Nanobody variants against an MmcQ-like protein

The target is an MmcQ-like protein from Actinomycetota. The site consists of two loops and the strands beside them, with a mix of aromatic and basic side chains.

Target sequence: MIDANALRAVCLDFPGATEEFPFPRHPDVSTFKVGGKIFALTTLTDTPLTVSLKCEPELAERLRAAHPEVVPGYHLNKRHWNTVSLDGDLPDRLVLDMIEDSYDLVVASLPKAQRLLLDWPGEGRA

Starting nanobody: EVQLVESGGGVVQPGRSLRLSCAASGFTISDYTMHWVRQAPGKGLEWIGNIFGEGDTFYNPSLKSLVTISRDDSTNTLYLQMNSLRAEDTAIYYCARGNLPDVDYMDRAYWGKGTLVTVSS

Structure prediction before any mutation:
Amino acid sequence: MIDANALRAVCLDFPGATEEFPFPRHPDVSTFKVGGKIFALTTLTDTPLTVSLKCEPELAERLRAAHPEVVPGYHLNKRHWNTVSLDGDLPDRLVLDMIEDSYDLVVASLPKAQRLLLDWPGEGRA
Amino acid sequence: EVQLVESGGGVVQPGRSLRLSCAASGFTISDYTMHWVRQAPGKGLEWIGNIFGEGDTFYNPSLKSLVTISRDDSTNTLYLQMNSLRAEDTAIYYCARGNLPDVDYMDRAYWGKGTLVTVSS
Repeated sequence: MIDANALRAVCLDFPGATEEFPFPRHPDVSTFKVGGKIFALTTLTDTPLTVSLKCEPELAERLRAAHPEVVPGYHLNKRHWNTVSLDGDLPDRLVLDMIEDSYDLVVASLPKAQRLLLDWPGEGRA
Repeated sequence: EVQLVESGGGVVQPGRSLRLSCAASGFTISDYTMHWVRQAPGKGLEWIGNIFGEGDTFYNPSLKSLVTISRDDSTNTLYLQMNSLRAEDTAIYYCARGNLPDVDYMDRAYWGKGTLVTVSS
């Protein structure tokens, strides 16, 4: 079971990941970014805990069809985003894979110069 | 400075089409979700639709067949195409910038001053 502290720690462990709170009227909504783009969004105080993640559109449809915990991204572009409930029966490994896939998709969309900076030897996953 | 300037409003006959523009400065429009909203005389705000940073558009279901939102990233300009205009489309039309390119929720959004569209025979 991934709780809010674990979710936050996993997201921040990716190279170049930062946490921002872009909604002053909802200060508990965390966005995790790389290269200025979000790859994960969560409200850490929500029950049940959810995380919204970017996903390839065809895979997003398949995940939704296969798992009741996976729904179209809440307040997000639903073609490209799922919202995943963490209080259900999803294996932790699947959730962690979905987070990594989201990060990788966002990194792939960055300009080459920004991607190269993420691979800088002193700035890896420390 | 963030600025949004709507233009293209005016008096138009029923059944005609009109395209509104929103010139953005101080930010890159593809880095944010952009919205069109209108307010008819004596009424509340009505959301028309949005365009996400990646270009996908979503519309108020009641207006979906009548409007098209587009964006020109080279001129940093948002557009609203409106077709088959009716008297009830008389309103001040605003563009608005949301918080993020993929999120349709607006918190402390930046708004333009609006452009008036009057549909009158």

Numbering runs sequentially along each chain, without an antibody scheme. The nanobody's CDR3 spans both target loops, Pro22 to His26 and His75 to His80, while CDR2 meets the second. All structures, and all judgments of whether a substitution helps or hurts binding, are computed rather than measured.

The first mutant carries Asn99→Trp in CDR3, where the asparagine rests against target Phe23 and hydrogen-bonds to the backbone of Pro22. Predicted binding is reduced. The mutant cannot be placed reliably on the target, perhaps because an indole is too bulky here, and the starting design stays.

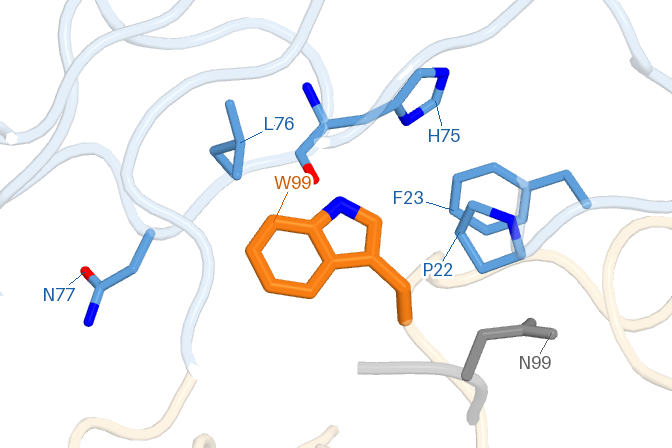
Asn99→Trp laid onto the earlier pose near target Pro22 and Phe23, with the old side chain gray, the new one orange and target residues blue. The close-ups each come from a single predicted structure, whose polar contacts are dashed; the description keeps to bonds found in a majority of the models.

Arg108→Pro replaces a CDR3 arginine that lies against target Pro24. It is predicted to boost binding greatly and is carried forward. The proline sits against target Arg25, while binder Asp107 loses its packing with Phe23 and Arg25 and its hydrogen bond to the Arg25 backbone. These contacts do not explain the gain; proline may stiffen CDR3, or removing a positive charge near Arg25 may help.

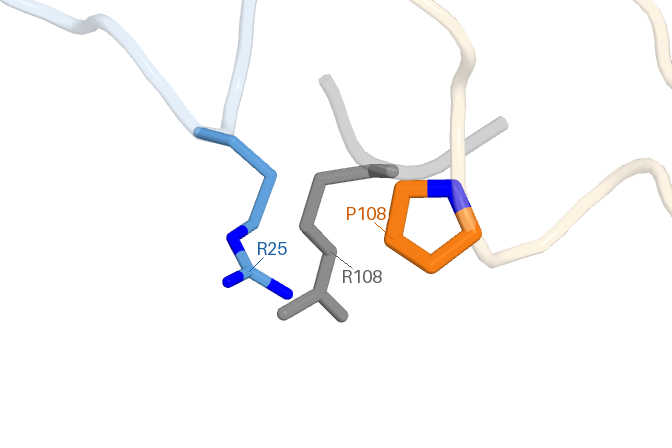
Arg108→Pro beside target Arg25, with the old binder laid onto the new pose.

Asp104→Ile and Tyr105→Leu come together in CDR3. The aspartate holds target His75 through packing and both backbone and side-chain hydrogen bonds, and the tyrosine touches Phe23, His26 and His75. The pair is predicted to be severely damaging and is dropped. No dependable pose emerges, so the loss of the polar group cannot be separated from that of the ring.

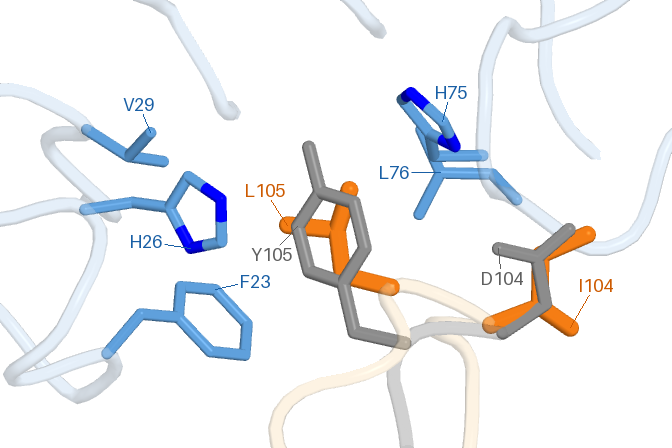
Asp104→Ile and Tyr105→Leu with target Phe23, His26, Val29 and His75.

Asn99→Leu and Leu100→Asn swap neighboring CDR3 side chains, both touching target Phe23, with the leucine also reaching Ile38. By the model, this mutant is more likely to bind, and it becomes the best design so far. Leu99 lies against Phe23, while Asn100 only grazes Phe23 and Ile38. Leucine at 99 may suit the aromatic ring, but the contacts offer no clear explanation.

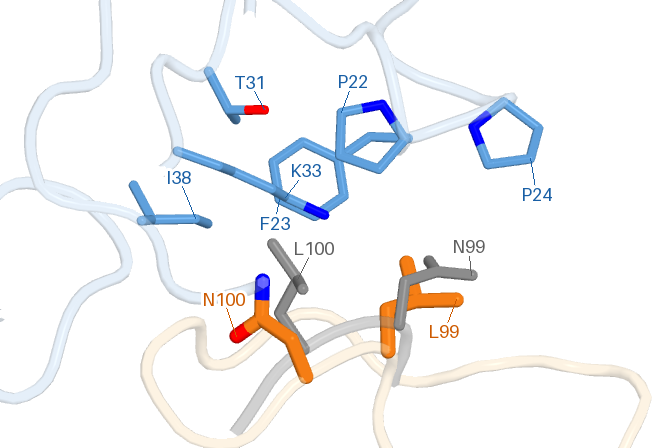
Asn99→Leu and Leu100→Asn with target Pro22, Phe23 and Ile38.

The next mutant combines Glu54→Tyr in CDR2 with Asp102→Asn in CDR3. The glutamate forms a salt bridge with target Lys54 and a hydrogen bond with His80; the aspartate pairs backbones with Asn77 and touches Trp81. Predicted binding falls sharply, and neither substitution is kept. The model finds no convincing arrangement, plausibly because two negative charges are removed opposite a basic surface.

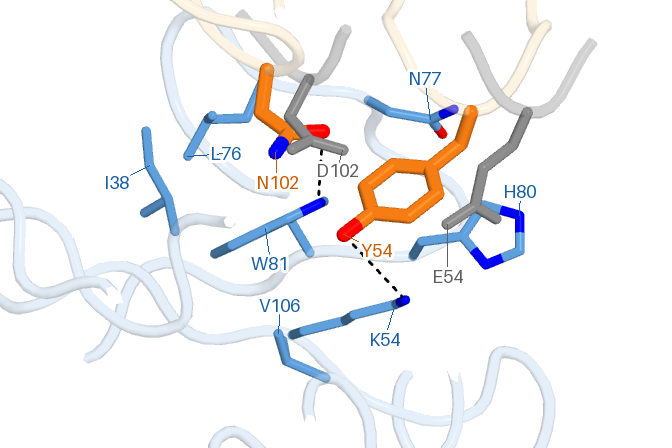
Glu54→Tyr and Asp102→Asn with target Lys54, Asn77, His80 and Trp81.

Asp104→Ile and Tyr105→Leu are now made alongside Leu99 and Asn100. The aspartate still bonds to target His75, and the tyrosine still meets Phe23, His26 and His75. The pair is again predicted to destabilize the complex greatly. Its pose is uncertain, so the swap at 99 and 100 apparently offers no rescue.

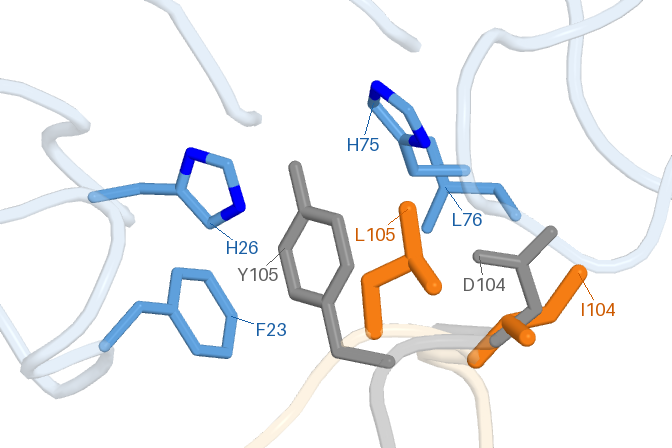
Asp104→Ile and Tyr105→Leu with target Phe23, His26, His75 and Leu76.

Asp56→Tyr changes a CDR2 residue that forms a salt bridge with target Arg79 and hydrogen bonds with Asn77 and His80. The model rates this mutant far less likely to bind and cannot place it with confidence. A large neutral ring probably cannot stand in for a short carboxylate in this polar network.

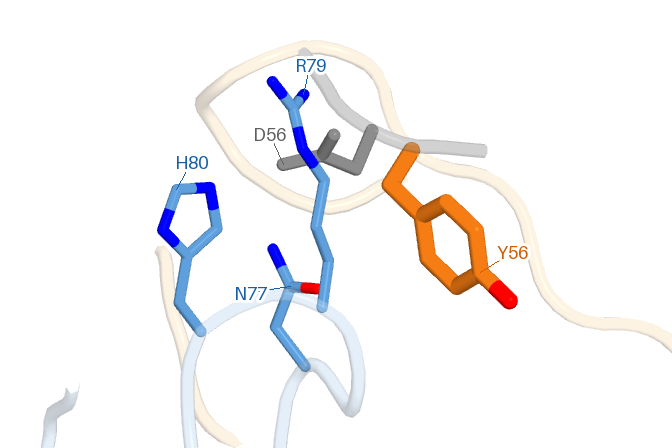
Asp56→Tyr with target Asn77, Arg79 and His80.

Phe52→Thr and Tyr105→Ile exchange two aromatics for branched side chains. Phe52, in CDR2, covers target Leu76 and Asn77, and Tyr105 contacts Phe23, His26 and His75. Together the substitutions are predicted to diminish binding heavily. There is no trustworthy pose to inspect, though lost packing in both CDRs is a reasonable guess.

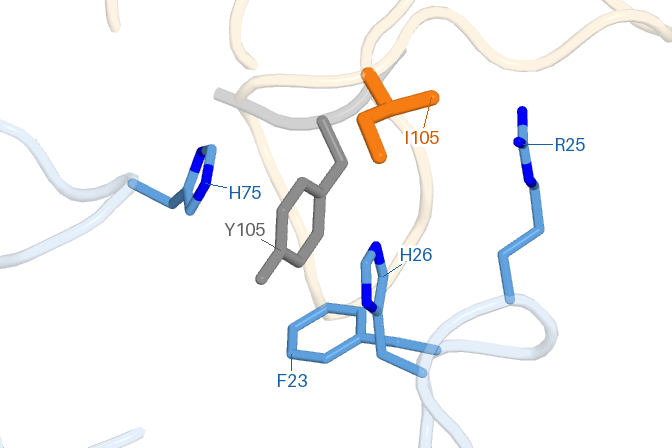
Tyr105→Ile laid onto the earlier pose, with target Phe23, His26 and His75.

Tyr105→Ile is then made alone, replacing the ring that lies among target Phe23, His26 and His75. Predicted binding is reduced, though less than with the pair, and tyrosine stays. The isoleucine loses Phe23 and merely brushes the histidines, suggesting that it fills the space poorly in this design. The milder loss implies that Phe52→Thr added damage of its own.

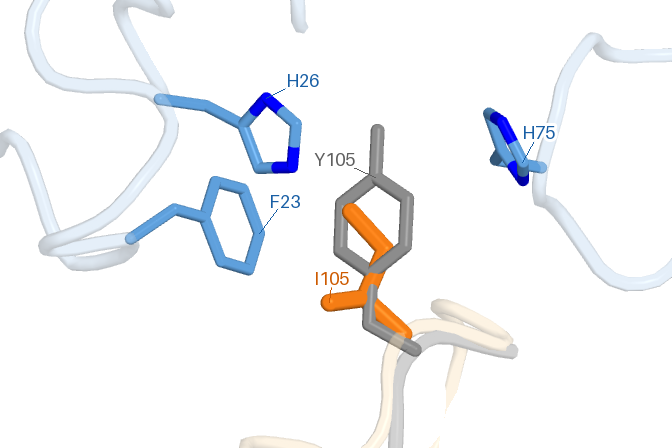
Tyr105→Ile with target Phe23, His26 and His75.

Leu99→Asn and Asn100→Tyr alter the leucine resting on target Phe23 and the asparagine that skims Phe23 and Ile38. They are predicted to stabilize the complex, making this the best design so far. Asn99 has no persistent contact, but Tyr100 spreads over target Pro22, Phe23 and Ile38 and hydrogen-bonds to Lys33. Binder Asp107 also gains packing with Phe23 and Pro24 and a bond to the Arg25 backbone. The tyrosine's ring and hydroxyl seem well matched to this patch, although neither substitution is isolated.

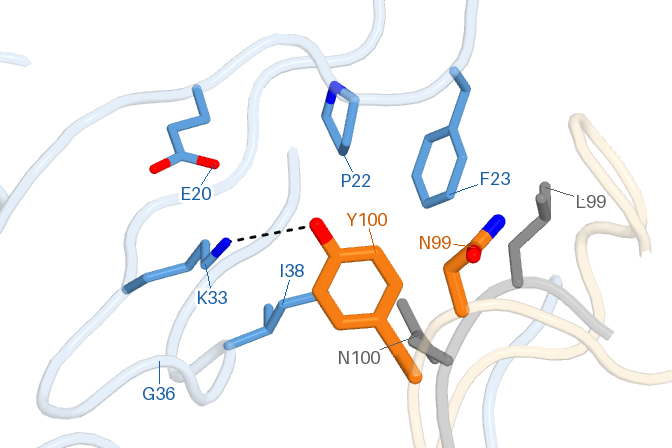
Leu99→Asn and Asn100→Tyr with target Pro22, Phe23, Lys33 and Ile38.

Asp107→Glu lengthens a CDR3 side chain that lies along target Phe23, Pro24 and Arg25 and hydrogen-bonds to the Arg25 and His26 backbones and the His26 ring. The substitution is predicted to be damaging. Glutamate keeps the packing and the Arg25 bond but loses the bonds to His26, while binder Tyr105 picks up Val29. The extra methylene probably moves the carboxylate out of register.

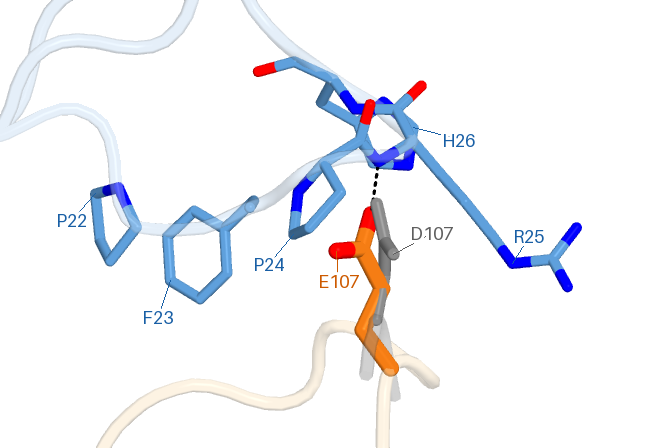
Asp107→Glu with the target loop from Pro22 to His26.

Tyr105→Val puts a small branched residue where the ring meets target Phe23, His26 and His75. This mutant is less likely to bind, by the model. Valine reaches only His75, and binder Phe58, Val103 and Asp107 lose touch with target Lys78, Leu76 and Pro24, respectively. It appears too short to span the two target loops.

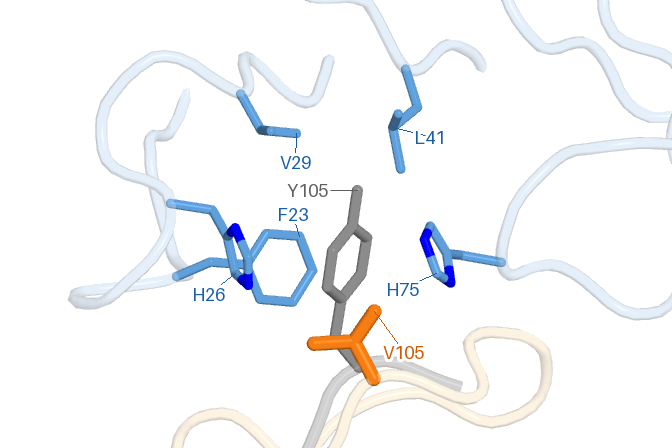
Tyr105→Val with target Phe23, His26, Val29 and His75.

Phe58→Gly removes a CDR2 ring lying against target Lys78, and the accompanying Asp104→Thr replaces the aspartate bonded to His75. Predicted binding is essentially unchanged, and the best design so far stands. Gly58 makes no lasting contact, while Thr104 keeps the backbone bond and packing with His75 without the side-chain bond. Unless the two effects offset each other, neither that bond nor the ring seems essential.

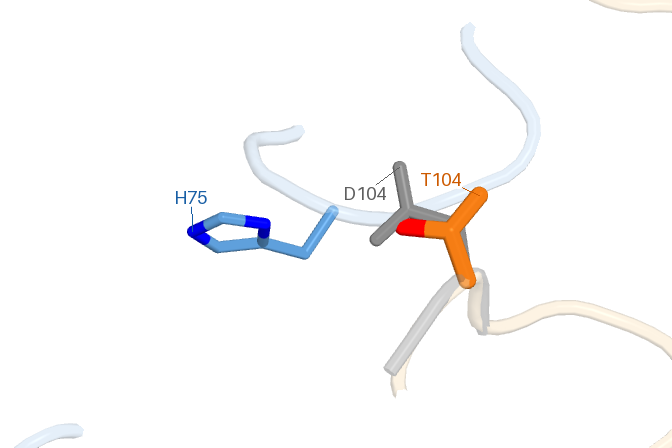
Asp104→Thr beside target His75.

Tyr105→Ile returns, now alongside Asn99 and Tyr100, with the old ring again touching target Phe23, His26 and His75. Here it is predicted to be tolerated, with about equal binding, but is not adopted. Isoleucine contacts both Phe23 and His75; binder Glu54 gains a salt bridge to target Arg79, and Val103 loses Leu76. Reaching both loops may be why the same substitution fares better in this background.

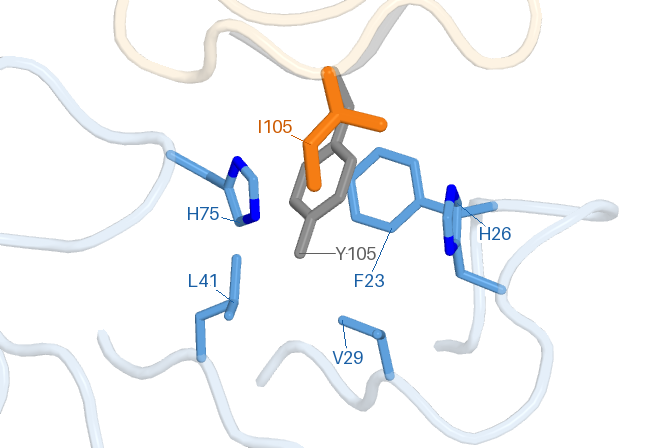
Tyr105→Ile with target Phe23, His26, Leu41 and His75.

Val103→His changes a CDR3 residue seated between target Phe23 and Leu76. It is predicted to diminish binding. Histidine keeps both contacts and adds His75, but binder Tyr105 loses His26 and His75, and Asp107 loses Phe23. The larger, more polar ring seems to gain its contact by displacing its neighbors.

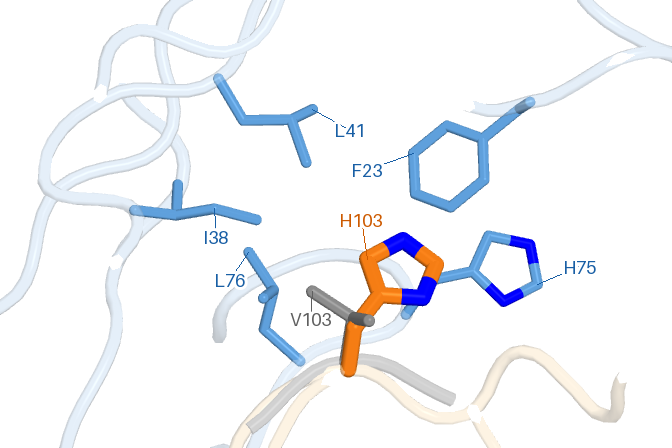
Val103→His with target Phe23, His75 and Leu76.

Tyr100→Ala comes with Tyr105→Phe. The first tyrosine covers target Pro22, Phe23 and Ile38 and bonds to Lys33; the second meets Phe23, His26 and His75. Predicted binding is reduced. Ala100 scarcely reaches Phe23 and Ile38, whereas Phe105 keeps the old contacts and adds Val29. Binder Asn99 regains target Pro22 and Phe23, and Val103 loses Leu76. The contacts point toward position 100, but the pair leaves the cause open.

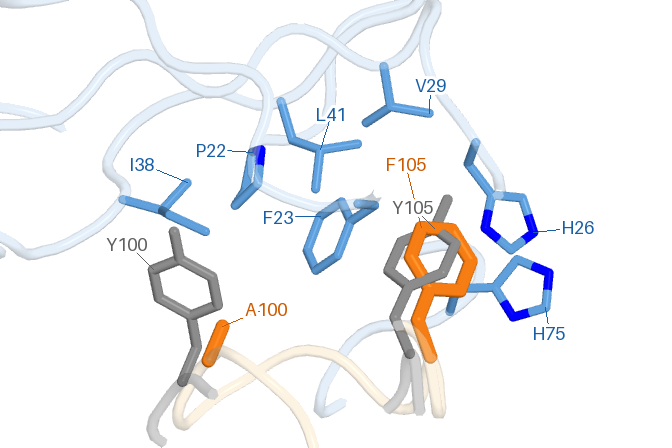
Tyr100→Ala and Tyr105→Phe with target Phe23, Val29, Ile38 and His75.

Asp104→Ile, on its own, replaces the aspartate that packs against and hydrogen-bonds to target His75. It is predicted to destabilize the complex greatly. Isoleucine retains the backbone bond and packing, but the side-chain bond goes, as do binder Glu54's salt bridge to target Lys54 and Val103's contact with Leu76; Tyr105 gains Val29. Threonine also lacked that side-chain bond, so the likelier trouble is a larger, wholly nonpolar group here.

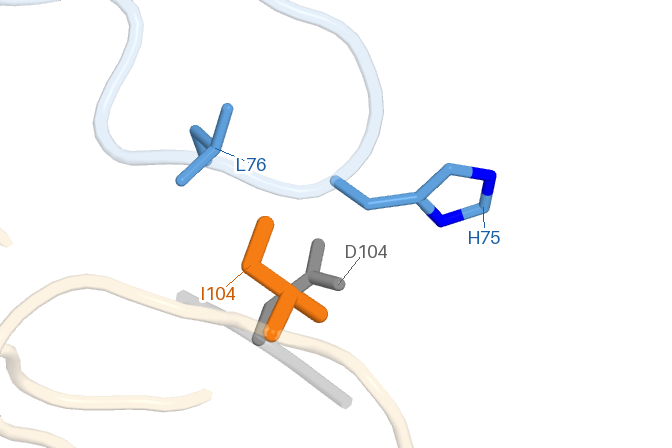
Asp104→Ile with target His75 and Leu76.

Asp102→Tyr and Tyr105→Trp enlarge two CDR3 residues. The aspartate pairs backbones with target Asn77 and touches Trp81, and the tyrosine contacts Phe23, His26 and His75. The combination is predicted to be damaging. Both new residues keep those contacts, Tyr102 adds packing and a hydrogen bond with Ile38, and Trp105 bonds to His75. Binder Pro108 gains target Arg25, but Val103 loses Leu76 and Asp107 loses Phe23 and Pro24. Added bulk may shift the loop, or the lost charge may matter.

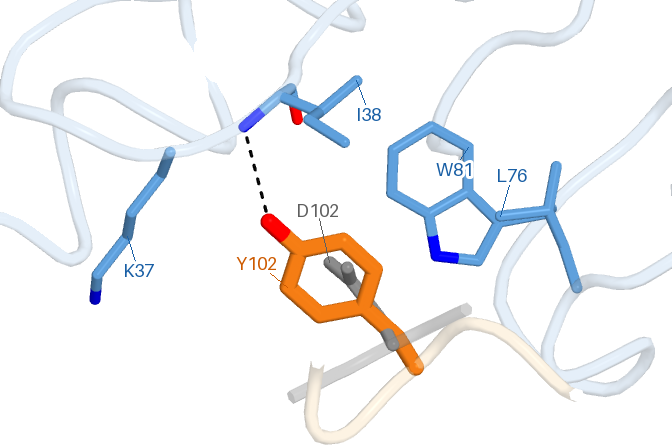
Asp102→Tyr with target Lys37, Ile38, Leu76 and Trp81.

The best design overall is the one produced by Leu99→Asn and Asn100→Tyr, which differs from the start only by Leu100→Tyr and Arg108→Pro. Its predicted binding is greatly improved over the start, and its modelled interface is moderately confident.

Final nanobody: EVQLVESGGGVVQPGRSLRLSCAASGFTISDYTMHWVRQAPGKGLEWIGNIFGEGDTFYNPSLKSLVTISRDDSTNTLYLQMNSLRAEDTAIYYCARGNYPDVDYMDPAYWGKGTLVTVSS

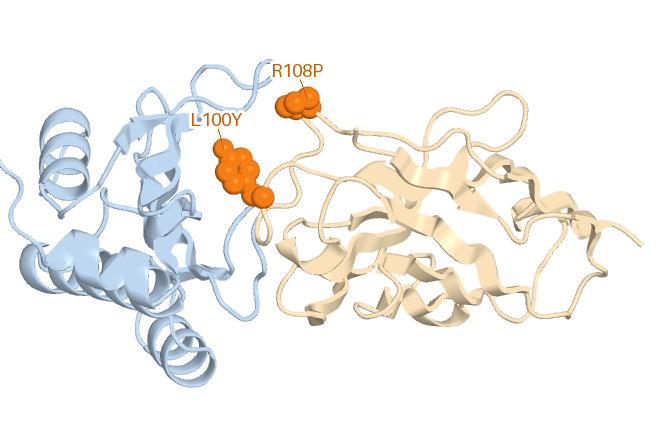
The whole final complex, with the target pale blue, the binder pale orange and side chains that differ from the start as orange spheres.

The predictions favor a CDR3 that bridges target Phe23 and His75. They favor tyrosine at binder position 100, covering Pro22, Phe23 and Ile38 and reaching Lys33, along with a compact valine at 103, aspartate over glutamate at 107, and proline over arginine at 108. Position 105 needs to reach both target loops, which tyrosine does consistently and isoleucine in only one background. Position 104 prefers a small polar residue, aspartate or perhaps threonine.

In CDR2, the predictions favor Phe52 against target Leu76 and Asn77, and Asp56 paired with target Arg79, while binder Phe58 looks dispensable. Binder Glu54, facing target Lys54, and Asp102 in CDR3 also seem worth keeping, though each was changed only as part of a pair. The substitutions to avoid, by the model, are tryptophan at 99, histidine at 103, valine at 105 and, above all, tyrosine at 56 and isoleucine at 104.